# Side-chain replacements in an antibody against a Myxococcia A/B barrel protein

A surface that mixes exposed charges with nonpolar patches poses a chemical problem: a binder must cover the patches while compensating every polar group it strips of water. The target here, a stress-response A/B barrel domain-containing protein from Myxococcia, presents such a surface, mostly on helices. The binder is an antibody Fv. All structures and outcomes below are model predictions, and none comes from experiment.

Target sequence: MIERIVLFKLKEEHCNDAARAEFAERTRNDLGALKGVRSVSVGVPADEASEASWDISIVVRFDSMDDVRRYISDPEHRAYVDGYAAPRIEVRKAWNFEV

Starting antibody: VH: QVQLQQSGAELVRPGTSVKVSCKASGYTLKYSYTEWIKQRPGQGLEWIGVIYLDSDLTNYNEKFRVKATLTADKSSSTAYMQLSSLTSDDSAVYFCARAPRYYWGQGTLVTVSA VL: DIVMTQAAPSVPVTPGESVSISCRSSKSLVDDDGFSDLFWFLQRPGQSPQVLIYRATERASGVPDRFSGSGSGTAFTLRISRVEAEDVGVYYCMQGLEPPHTFGSGTRLEIK

Co-folded model of the target and the binder:
Amino acid sequence: MIERIVLFKLKEEHCNDAARAEFAERTRNDLGALKGVRSVSVGVPADEASEASWDISIVVRFDSMDDVRRYISDPEHRAYVDGYAAPRIEVRKAWNFEV
Amino acid sequence: QVQLQQSGAELVRPGTSVKVSCKASGYTLKYSYTEWIKQRPGQGLEWIGVIYLDSDLTNYNEKFRVKATLTADKSSSTAYMQLSSLTSDDSAVYFCARAPRYYWGQGTLVTVSA
Amino acid sequence: DIVMTQAAPSVPVTPGESVSISCRSSKSLVDDDGFSDLFWFLQRPGQSPQVLIYRATERASGVPDRFSGSGSGTAFTLRISRVEAEDVGVYYCMQGLEPPHTFGSGTRLEIK
Repeated sequence: MIERIVLFKLKEEHCNDAARAEFAERTRNDLGALKGVRSVSVGVPADEASEASWDISIVVRFDSMDDVRRYISDPEHRAYVDGYAAPRIEVRKAWNFEV
Repeated sequence: QVQLQQSGAELVRPGTSVKVSCKASGYTLKYSYTEWIKQRPGQGLEWIGVIYLDSDLTNYNEKFRVKATLTADKSSSTAYMQLSSLTSDDSAVYFCARAPRYYWGQGTLVTVSA
Repeated sequence: DIVMTQAAPSVPVTPGESVSISCRSSKSLVDDDGFSDLFWFLQRPGQSPQVLIYRATERASGVPDRFSGSGSGTAFTLRISRVEAEDVGVYYCMQGLEPPHTFGSGTRLEIK
């Protein structure tokens, strides 16, 4: 079981409640439908201190690292990352954990 | 397969503007985006900028920020590039490419002649 | 801006033999997923460029397996085995890691 965690800091023009909510909703729908994804959870900041740190959290679960590698290379995942997320984000960090 | 059709060659005078179109047909990925590339005769490739058709967001190479304006009409799957205040340095072939899989248009020759 | 360097402006090759084309970047192209965001394109005479390789190593659909990409970080190689006459053209590397996306100056493949 692999838990992949991704954090985004959005570009300043997108650091508002409406933009975060839209981003989160698209991310849930687009990533949740991808092959090999067991679950996806997408969050927005719950308080002002958290807003100062990161704007979007993504937790995705997979059966194995093989599934993570296929997901990362999936053309639909690449389209989301390169075509939707990239123009809106300032910083991206990602980790894979065994759970 | 995605096919990109660009508008035809342009012969224009210095100080004027030109608008190049790039129409995509066939299947495209949900979040595909259009990049524009300049190639002077016998020279290499130079990235102008990108437009994200879903949102109209843009990002420009600073060298072209004043020169180029990128727009799109997502209903017709067409991207546009307007070049302003043309000089002889703007004479080149201009390509559009539909990313992230990089399908290229055939190129549009722009010739700026006094 | 990330500078992309293709040191060889041209490489000659005898048909049927293999050739390697080098590309270097001024900065690591490794993204947060561990992939190098490096593309290879071929521009045949009188044509627009076509993609050969994504992310340094992934061959594009329809590209023959005699084309292969290798390398990571700042140093990359495109290998062409069993070179054919139709492989003649200019090969460009491009980084897609951060705007502005930048190209190498190109390496012309010449059949001897």

Numbering is sequential along each chain. Antibody residues are marked heavy-chain or light-chain, and their contact partners belong to the target. Each step modifies the best design so far, called the reference, and is compared with it.

## Step 1: heavy-chain Tyr31Glu + light-chain Asp33Ile + Arg55Leu

Heavy-chain Tyr31 hydrogen-bonds to Asp30 and lies against Ala79, Tyr80, Gly83 and Tyr84. Light-chain Asp33 forms salt bridges with Arg4, Arg78 and Arg92 and touches Ile72, while light-chain Arg55 sits near the like-charged Arg78. Introduced together, the replacements produce a large loss in predicted binding and are discarded. No reliable pose emerges. Placing an acid beside the target's Asp30 and removing one from its arginines are both plausible causes.

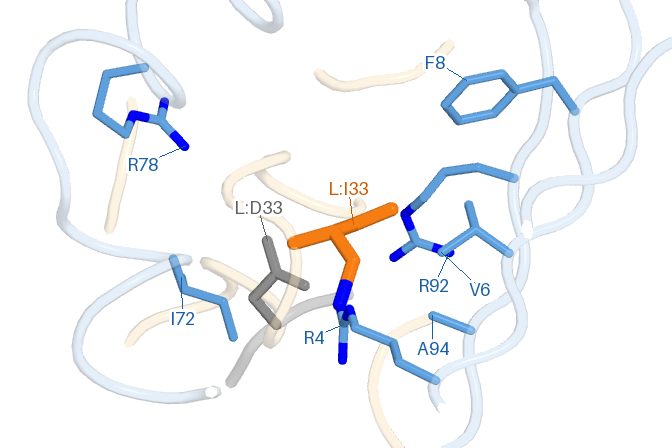
Light-chain Asp33Ile, with the old side chain gray, the new one orange, and target residues including Arg4, Arg78 and Arg92 blue. Only one of the repeated predictions is pictured each time, with dashes for its possible hydrogen bonds; the discussion ignores those that don't recur across predictions.

## Step 2: heavy-chain Tyr33Gly

Heavy-chain Tyr33 rests on Asp82 and Gly83. Judged against the reference, glycine confers essentially no change in predicted binding and is not adopted. It makes no lasting contact, and the heavy-chain Tyr52 contact with Pro87 and light-chain Asp33 bridge to Arg78 disappear. Heavy-chain Leu29, Tyr52 and Pro100 gain Glu76, Asp82 and Pro75, respectively, which may compensate.

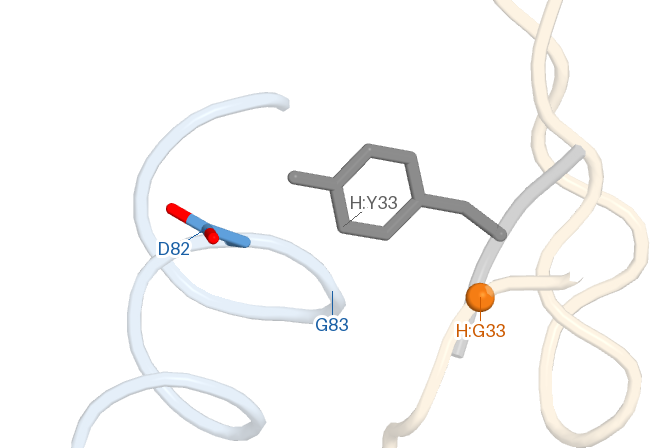
Heavy-chain Tyr33Gly beside target Asp82 and Gly83.

## Step 3: heavy-chain Arg101Pro

Heavy-chain Arg101, in CDR-H3, has no persistent target contact. The variant's predicted affinity is higher, and it becomes the reference. Proline makes no persistent contact either, so the interface offers no direct explanation. It may stiffen the loop or usefully remove positive charge facing an arginine-rich site.

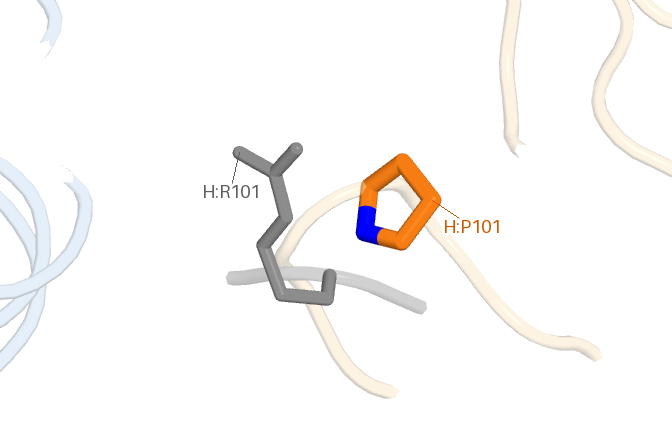
Heavy-chain Arg101Pro, with no target residue near enough to draw.

## Step 4: heavy-chain Tyr31Trp + Leu57Phe + light-chain Asp32Glu

Heavy-chain Tyr31 now hydrogen-bonds to Arg26 as well as Asp30. Heavy-chain Leu57 covers Pro87 and Arg88, and light-chain Asp32 touches Arg92. The predicted effect is strongly unfavorable for binding, and the reference stands. The complex cannot be modelled confidently. Every replacement adds bulk, so crowding is possible, as is loss of the tyrosine's hydrogen bonds.

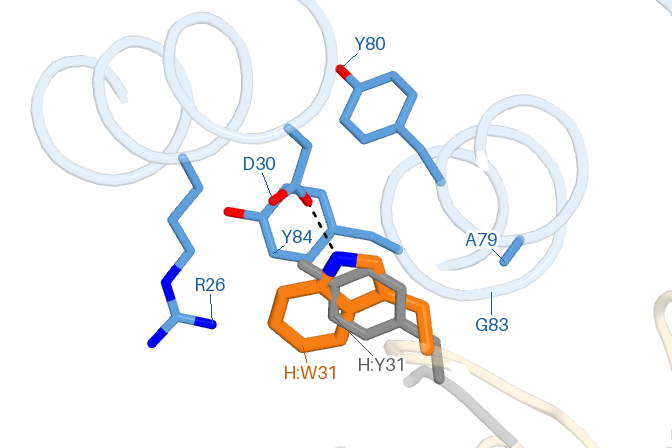
Heavy-chain Tyr31Trp among target Arg26, Asp30, Tyr80 and Tyr84.

## Step 5: heavy-chain Tyr33Phe

Heavy-chain Tyr33 contacts Asp82 and Gly83 without a hydrogen bond to either. Modelling phenylalanine here suggests better binding, and the replacement is kept. The ring still meets Asp82. Removing a hydroxyl with no target partner may lower the cost of shedding water; glycine perhaps gave up that benefit by also losing the ring's packing.

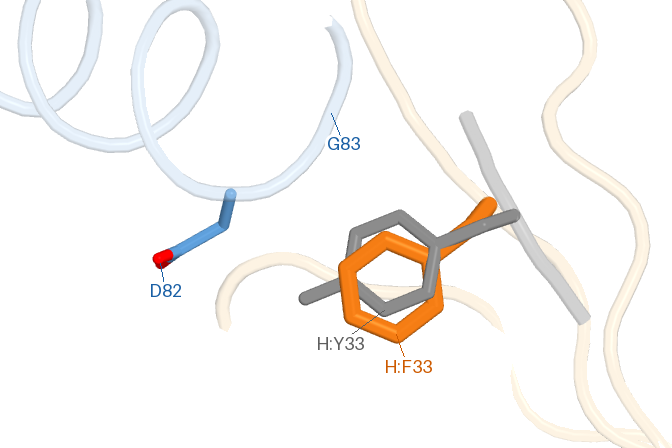
Heavy-chain Tyr33Phe beside target Asp82 and Gly83.

## Step 6: heavy-chain Leu29Arg + Tyr52Ile + Leu57Asp

Heavy-chain Leu29 lies on Pro75, Glu76 and Ala79, heavy-chain Tyr52 on Gly83 and Pro87, and heavy-chain Leu57 on Pro87. The variant shows sharply reduced predicted binding and is set aside. Its placement is uncertain. Charges on largely nonpolar contacts could be responsible, as could the missing ring.

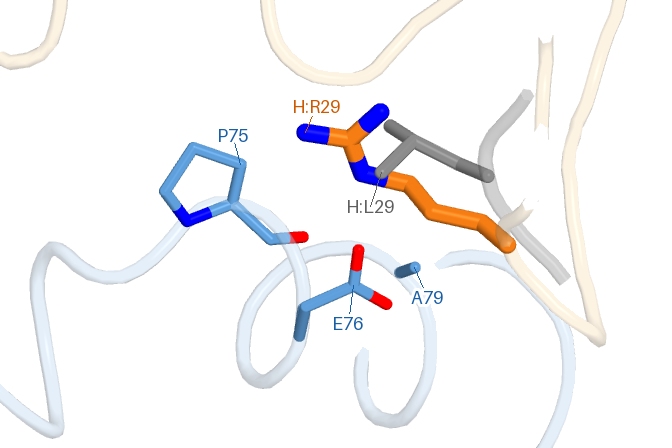
Heavy-chain Leu29Arg near target Pro75, Glu76 and Ala79.

## Step 7: heavy-chain Ser32Pro

Heavy-chain Ser32 only grazes Gly83. Introduced into the reference, proline produces a predicted gain in binding and is carried forward. It has no stable contact itself, but neighboring heavy-chain Phe33 reaches Gly83, while heavy-chain Leu29 leaves Ala79. Proline restricts backbone rotation and may hold CDR-H1 in a shape that presents the flanking rings well.

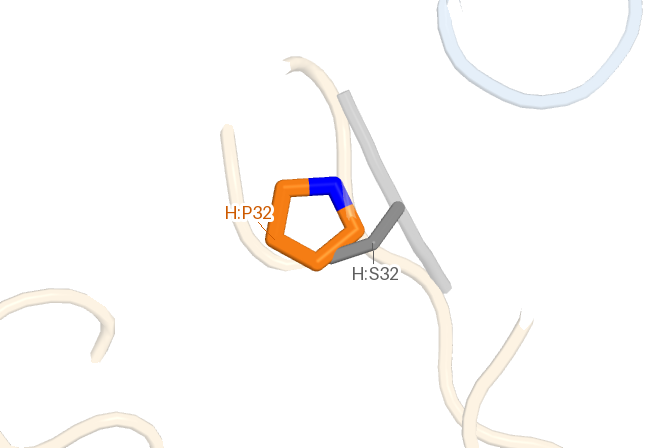
Heavy-chain Ser32Pro, with no target residue within drawing range.

## Step 8: heavy-chain Leu57Trp + light-chain Asp33Gly + Arg55His

Heavy-chain Leu57 contacts Pro87 and Arg88, light-chain Asp33 pairs with Arg4, Arg78 and Arg92, and light-chain Arg55 neighbors Arg78. Judged against the reference, the combination confers greatly diminished predicted binding and is dropped. No dependable pose is found. Deleting the carboxylate is a likely contributor, although the bulky tryptophan and the histidine cannot be excluded.

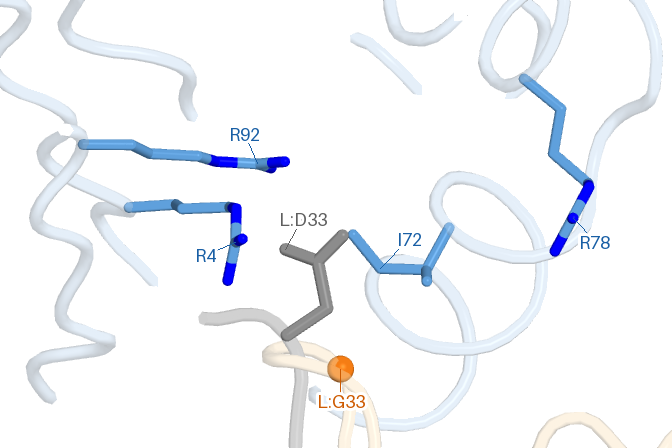
Light-chain Asp33Gly among target Arg4, Ile72, Arg78 and Arg92.

## Step 9: heavy-chain Tyr31Leu + Tyr52Leu + light-chain Arg55Leu

Heavy-chain Tyr31 links Arg26 and Asp30 to the helical surface around Gly83, heavy-chain Tyr52 covers Gly83 and Pro87, and light-chain Arg55 remains near Arg78. The variant's computed affinity is far lower, leaving the reference unchanged. Its orientation is unresolved. Leucine offers neither a flat face nor a hydroxyl, which may outweigh any relief of repulsion at Arg78.

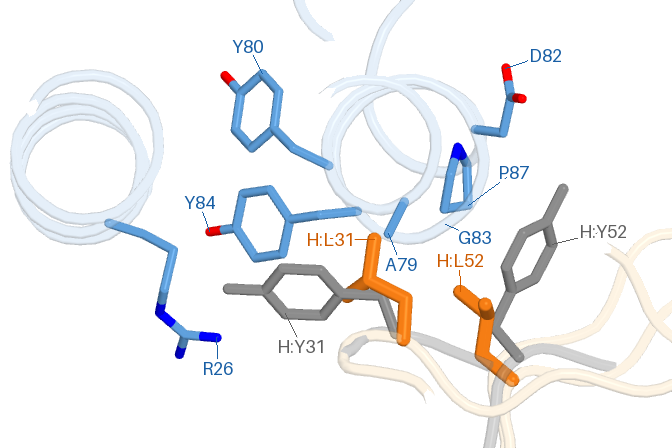
Heavy-chain Tyr31Leu + Tyr52Leu laid onto the earlier pose, near target Arg26, Gly83 and Pro87.

## Step 10: heavy-chain Ser55Gly

Heavy-chain Ser55, in CDR-H2, brushes Arg88. The predicted effect of glycine is strongly unfavorable for binding, and serine stays. Glycine has no sustained contact, but so small a change at the interface does not explain the result. Added flexibility might unsettle the loop.

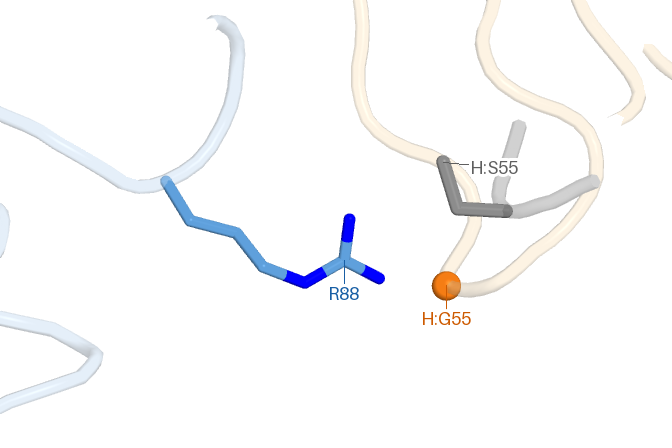
Heavy-chain Ser55Gly near target Arg88.

## Step 11: heavy-chain Leu57Ile + light-chain Asp32Ala + Asp37Arg

Heavy-chain Leu57 lies against Pro87 and Arg88, light-chain Asp32 touches Arg92 without a salt bridge, and light-chain Asp37 has no regular partner. Modelling the combination suggests better binding, and all three replacements enter the reference. Isoleucine and alanine preserve their predecessors' contacts. Light-chain Arg37 forms a salt bridge with Asp82, although it also approaches Arg78, and light-chain Phe35 gains contact with Arg78. The new bridge is an attractive explanation, but no variant separates the contributions.

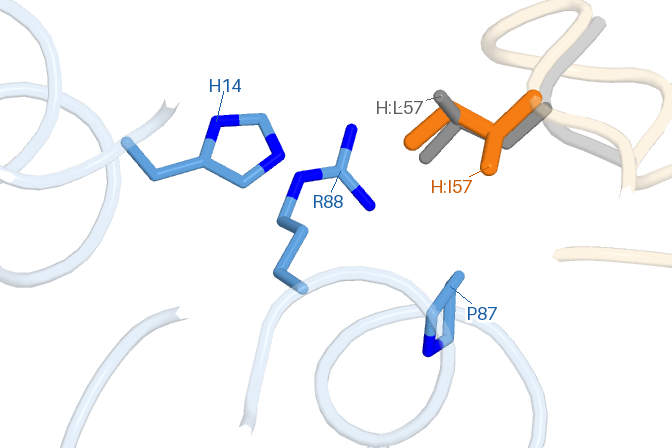
Heavy-chain Leu57Ile near target His14, Pro87 and Arg88.

## Step 12: heavy-chain Tyr52Gln

Heavy-chain Tyr52 spans Gly83 and Pro87. The glutamine variant shows much weaker predicted binding and is not retained. It yields no convincing pose. Glycine exposes the helix backbone and proline presents a nonpolar ring, a surface that probably suits an aromatic face better than a flexible amide.

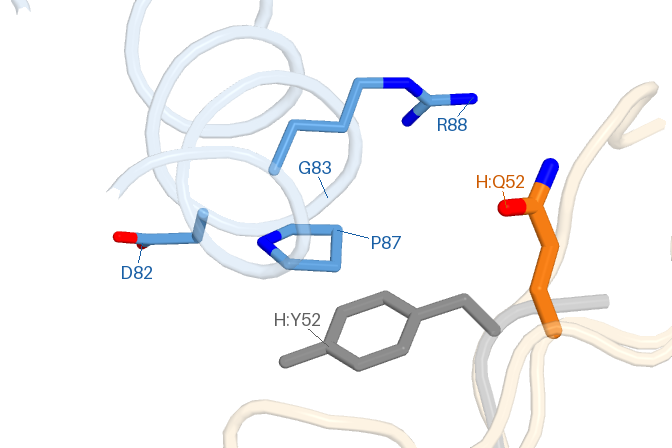
Heavy-chain Tyr52Gln laid onto the earlier pose, near target Gly83 and Pro87.

## Step 13: heavy-chain Tyr52Thr

Threonine replaces the same ring over Gly83 and Pro87. It produces a large loss in predicted binding, and the reference holds. Threonine reaches only Pro87. Heavy-chain Ser55 gains a hydrogen bond to Arg88, but heavy-chain Leu29 leaves Pro75, and the bridges from heavy-chain Asp54 to Arg26 and light-chain Asp33 to Arg92 break. Light-chain Arg37 also nears the like-charged Arg92. These scattered changes suggest that tyrosine helps seat the whole Fv.

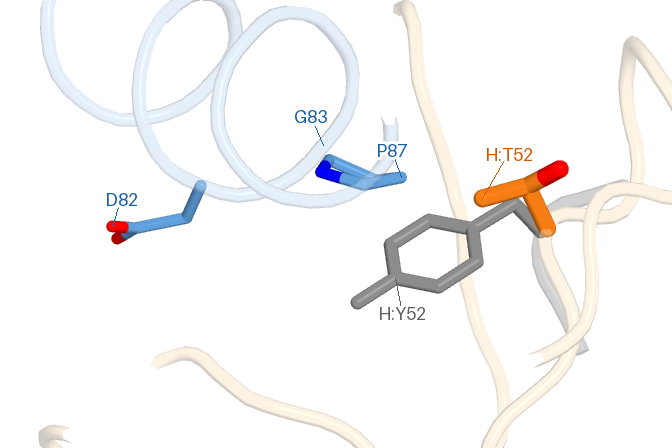
Heavy-chain Tyr52Thr near target Asp82, Gly83 and Pro87.

## Step 14: light-chain Asp33Asn

Light-chain Asp33 touches Ile72 and bridges Arg4, Arg78 and Arg92. Judged against the reference, asparagine confers much poorer predicted binding and is rejected. It keeps Ile72 and hydrogen-bonds to Arg4, but the salt bridges vanish. Light-chain Phe35 and Arg37 part from Arg78, which light-chain Arg55 now touches. Since the amide nearly matches aspartate in shape, charge appears to be the essential property, consistent with steps 1 and 8.

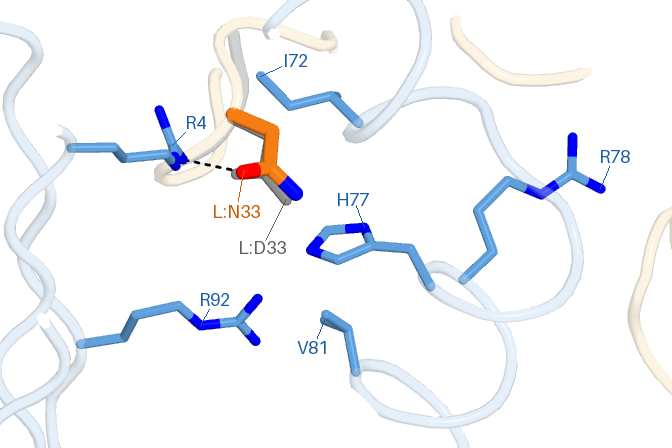
Light-chain Asp33Asn among target Arg4, Ile72, Arg78 and Arg92.

## Step 15: heavy-chain Tyr52Ser

Serine takes the place of heavy-chain Tyr52 on Gly83 and Pro87. The variant's modelled affinity is far lower, so tyrosine remains. No trustworthy pose results. A hydroxyl on so short a side chain presumably leaves the patch uncovered.

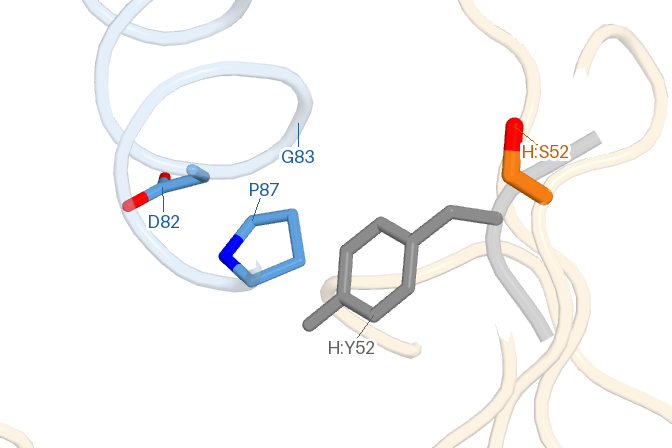
Heavy-chain Tyr52Ser laid onto the earlier pose, near target Asp82, Gly83 and Pro87.

## Step 16: heavy-chain Tyr52Arg

Arginine is tried at this Gly83 and Pro87 contact. The predicted effect is strongly unfavorable for binding, and the variant is discarded. It cannot be placed with confidence. Length apparently does not substitute for the ring, even with the target's acidic Asp82 nearby.

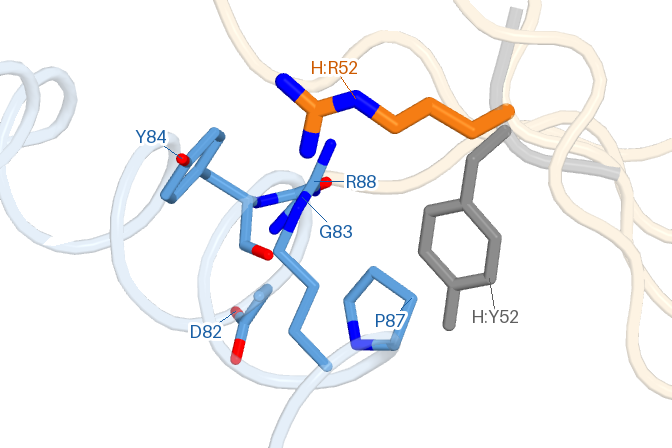
Heavy-chain Tyr52Arg laid onto the earlier pose, near target Asp82, Gly83, Pro87 and Arg88.

## Step 17: heavy-chain Lys30Trp + Tyr31Phe + Tyr52Met

Heavy-chain Lys30 forms a salt bridge with Asp30, heavy-chain Tyr31 hydrogen-bonds to Arg26 and Asp30, and heavy-chain Tyr52 covers Gly83 and Pro87. Modelling the replacements suggests far poorer binding, and none is kept. The pose is undetermined. The target's Asp30 loses its polar partners, but the ring at position 52 also goes, so the cause cannot be assigned.

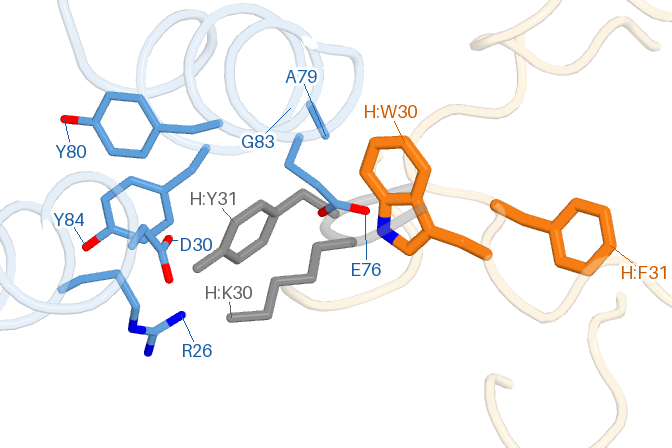
Heavy-chain Tyr31Phe + Lys30Trp laid onto the earlier pose, near target Arg26, Asp30 and Tyr80.

## Step 18: heavy-chain Asp54Gly

Heavy-chain Asp54 forms a salt bridge with Arg26. The glycine variant shows greatly reduced predicted binding and does not displace the reference. No well-defined complex emerges. Losing the bridge is a likely cause, although glycine may also loosen CDR-H2, as proposed at position 55.

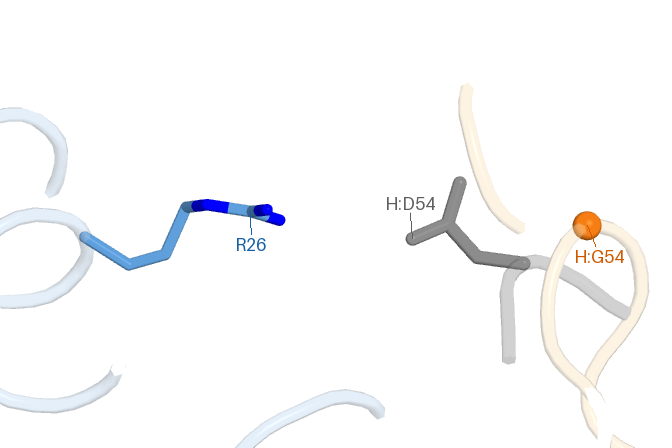
Heavy-chain Asp54Gly laid onto the earlier pose, near target Arg26.

## What the target asks of a binder

The best design is that of step 11, carrying heavy-chain Ser32Pro + Tyr33Phe + Leu57Ile + Arg101Pro and light-chain Asp32Ala + Asp37Arg. Its interface is modelled confidently, and its predicted binding far exceeds that of the starting antibody.

Final antibody: VH: QVQLQQSGAELVRPGTSVKVSCKASGYTLKYPFTEWIKQRPGQGLEWIGVIYLDSDITNYNEKFRVKATLTADKSSSTAYMQLSSLTSDDSAVYFCARAPPYYWGQGTLVTVSA VL: DIVMTQAAPSVPVTPGESVSISCRSSKSLVDADGFSRLFWFLQRPGQSPQVLIYRATERASGVPDRFSGSGSGTAFTLRISRVEAEDVGVYYCMQGLEPPHTFGSGTRLEIK

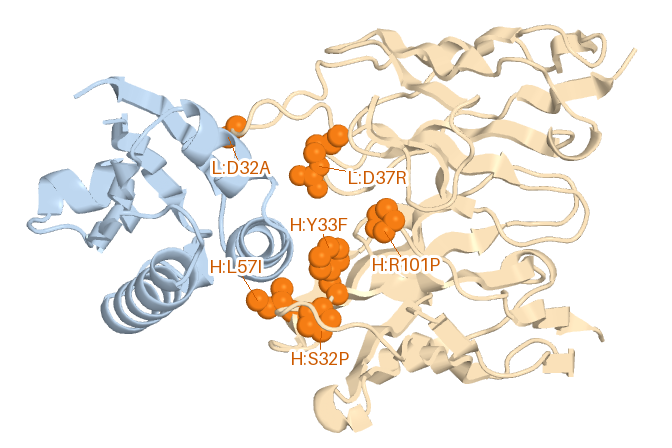
The final complex, with the target pale blue, the binder pale orange and side chains that differ from the start as orange spheres.

The predictions favor aromatic cover around the target's Gly83: tyrosine at heavy-chain 52, extending to Pro87, and phenylalanine at heavy-chain 33. Heavy-chain Tyr31 adds packing and hydrogen bonds to Arg26 and Asp30, although it is replaced only in combinations. Aliphatic residues at heavy-chain 29 and 57 cover Pro75 and Pro87.

Around this core, the predictions favor complementary charge, most clearly aspartate at light-chain 33 for Arg4, Arg78 and Arg92, and at heavy-chain 54 for Arg26. The best design also pairs heavy-chain Lys30 with Asp30, light-chain Asp31 with Arg78, and light-chain Arg37 with Asp82. Prolines at heavy-chain 32 and 101 appear to help indirectly.

The changes to avoid, on these predictions, are neutralizing light-chain Asp33, placing glycine at heavy-chain 54 or 55, and exchanging heavy-chain Tyr52 for a nonaromatic side chain.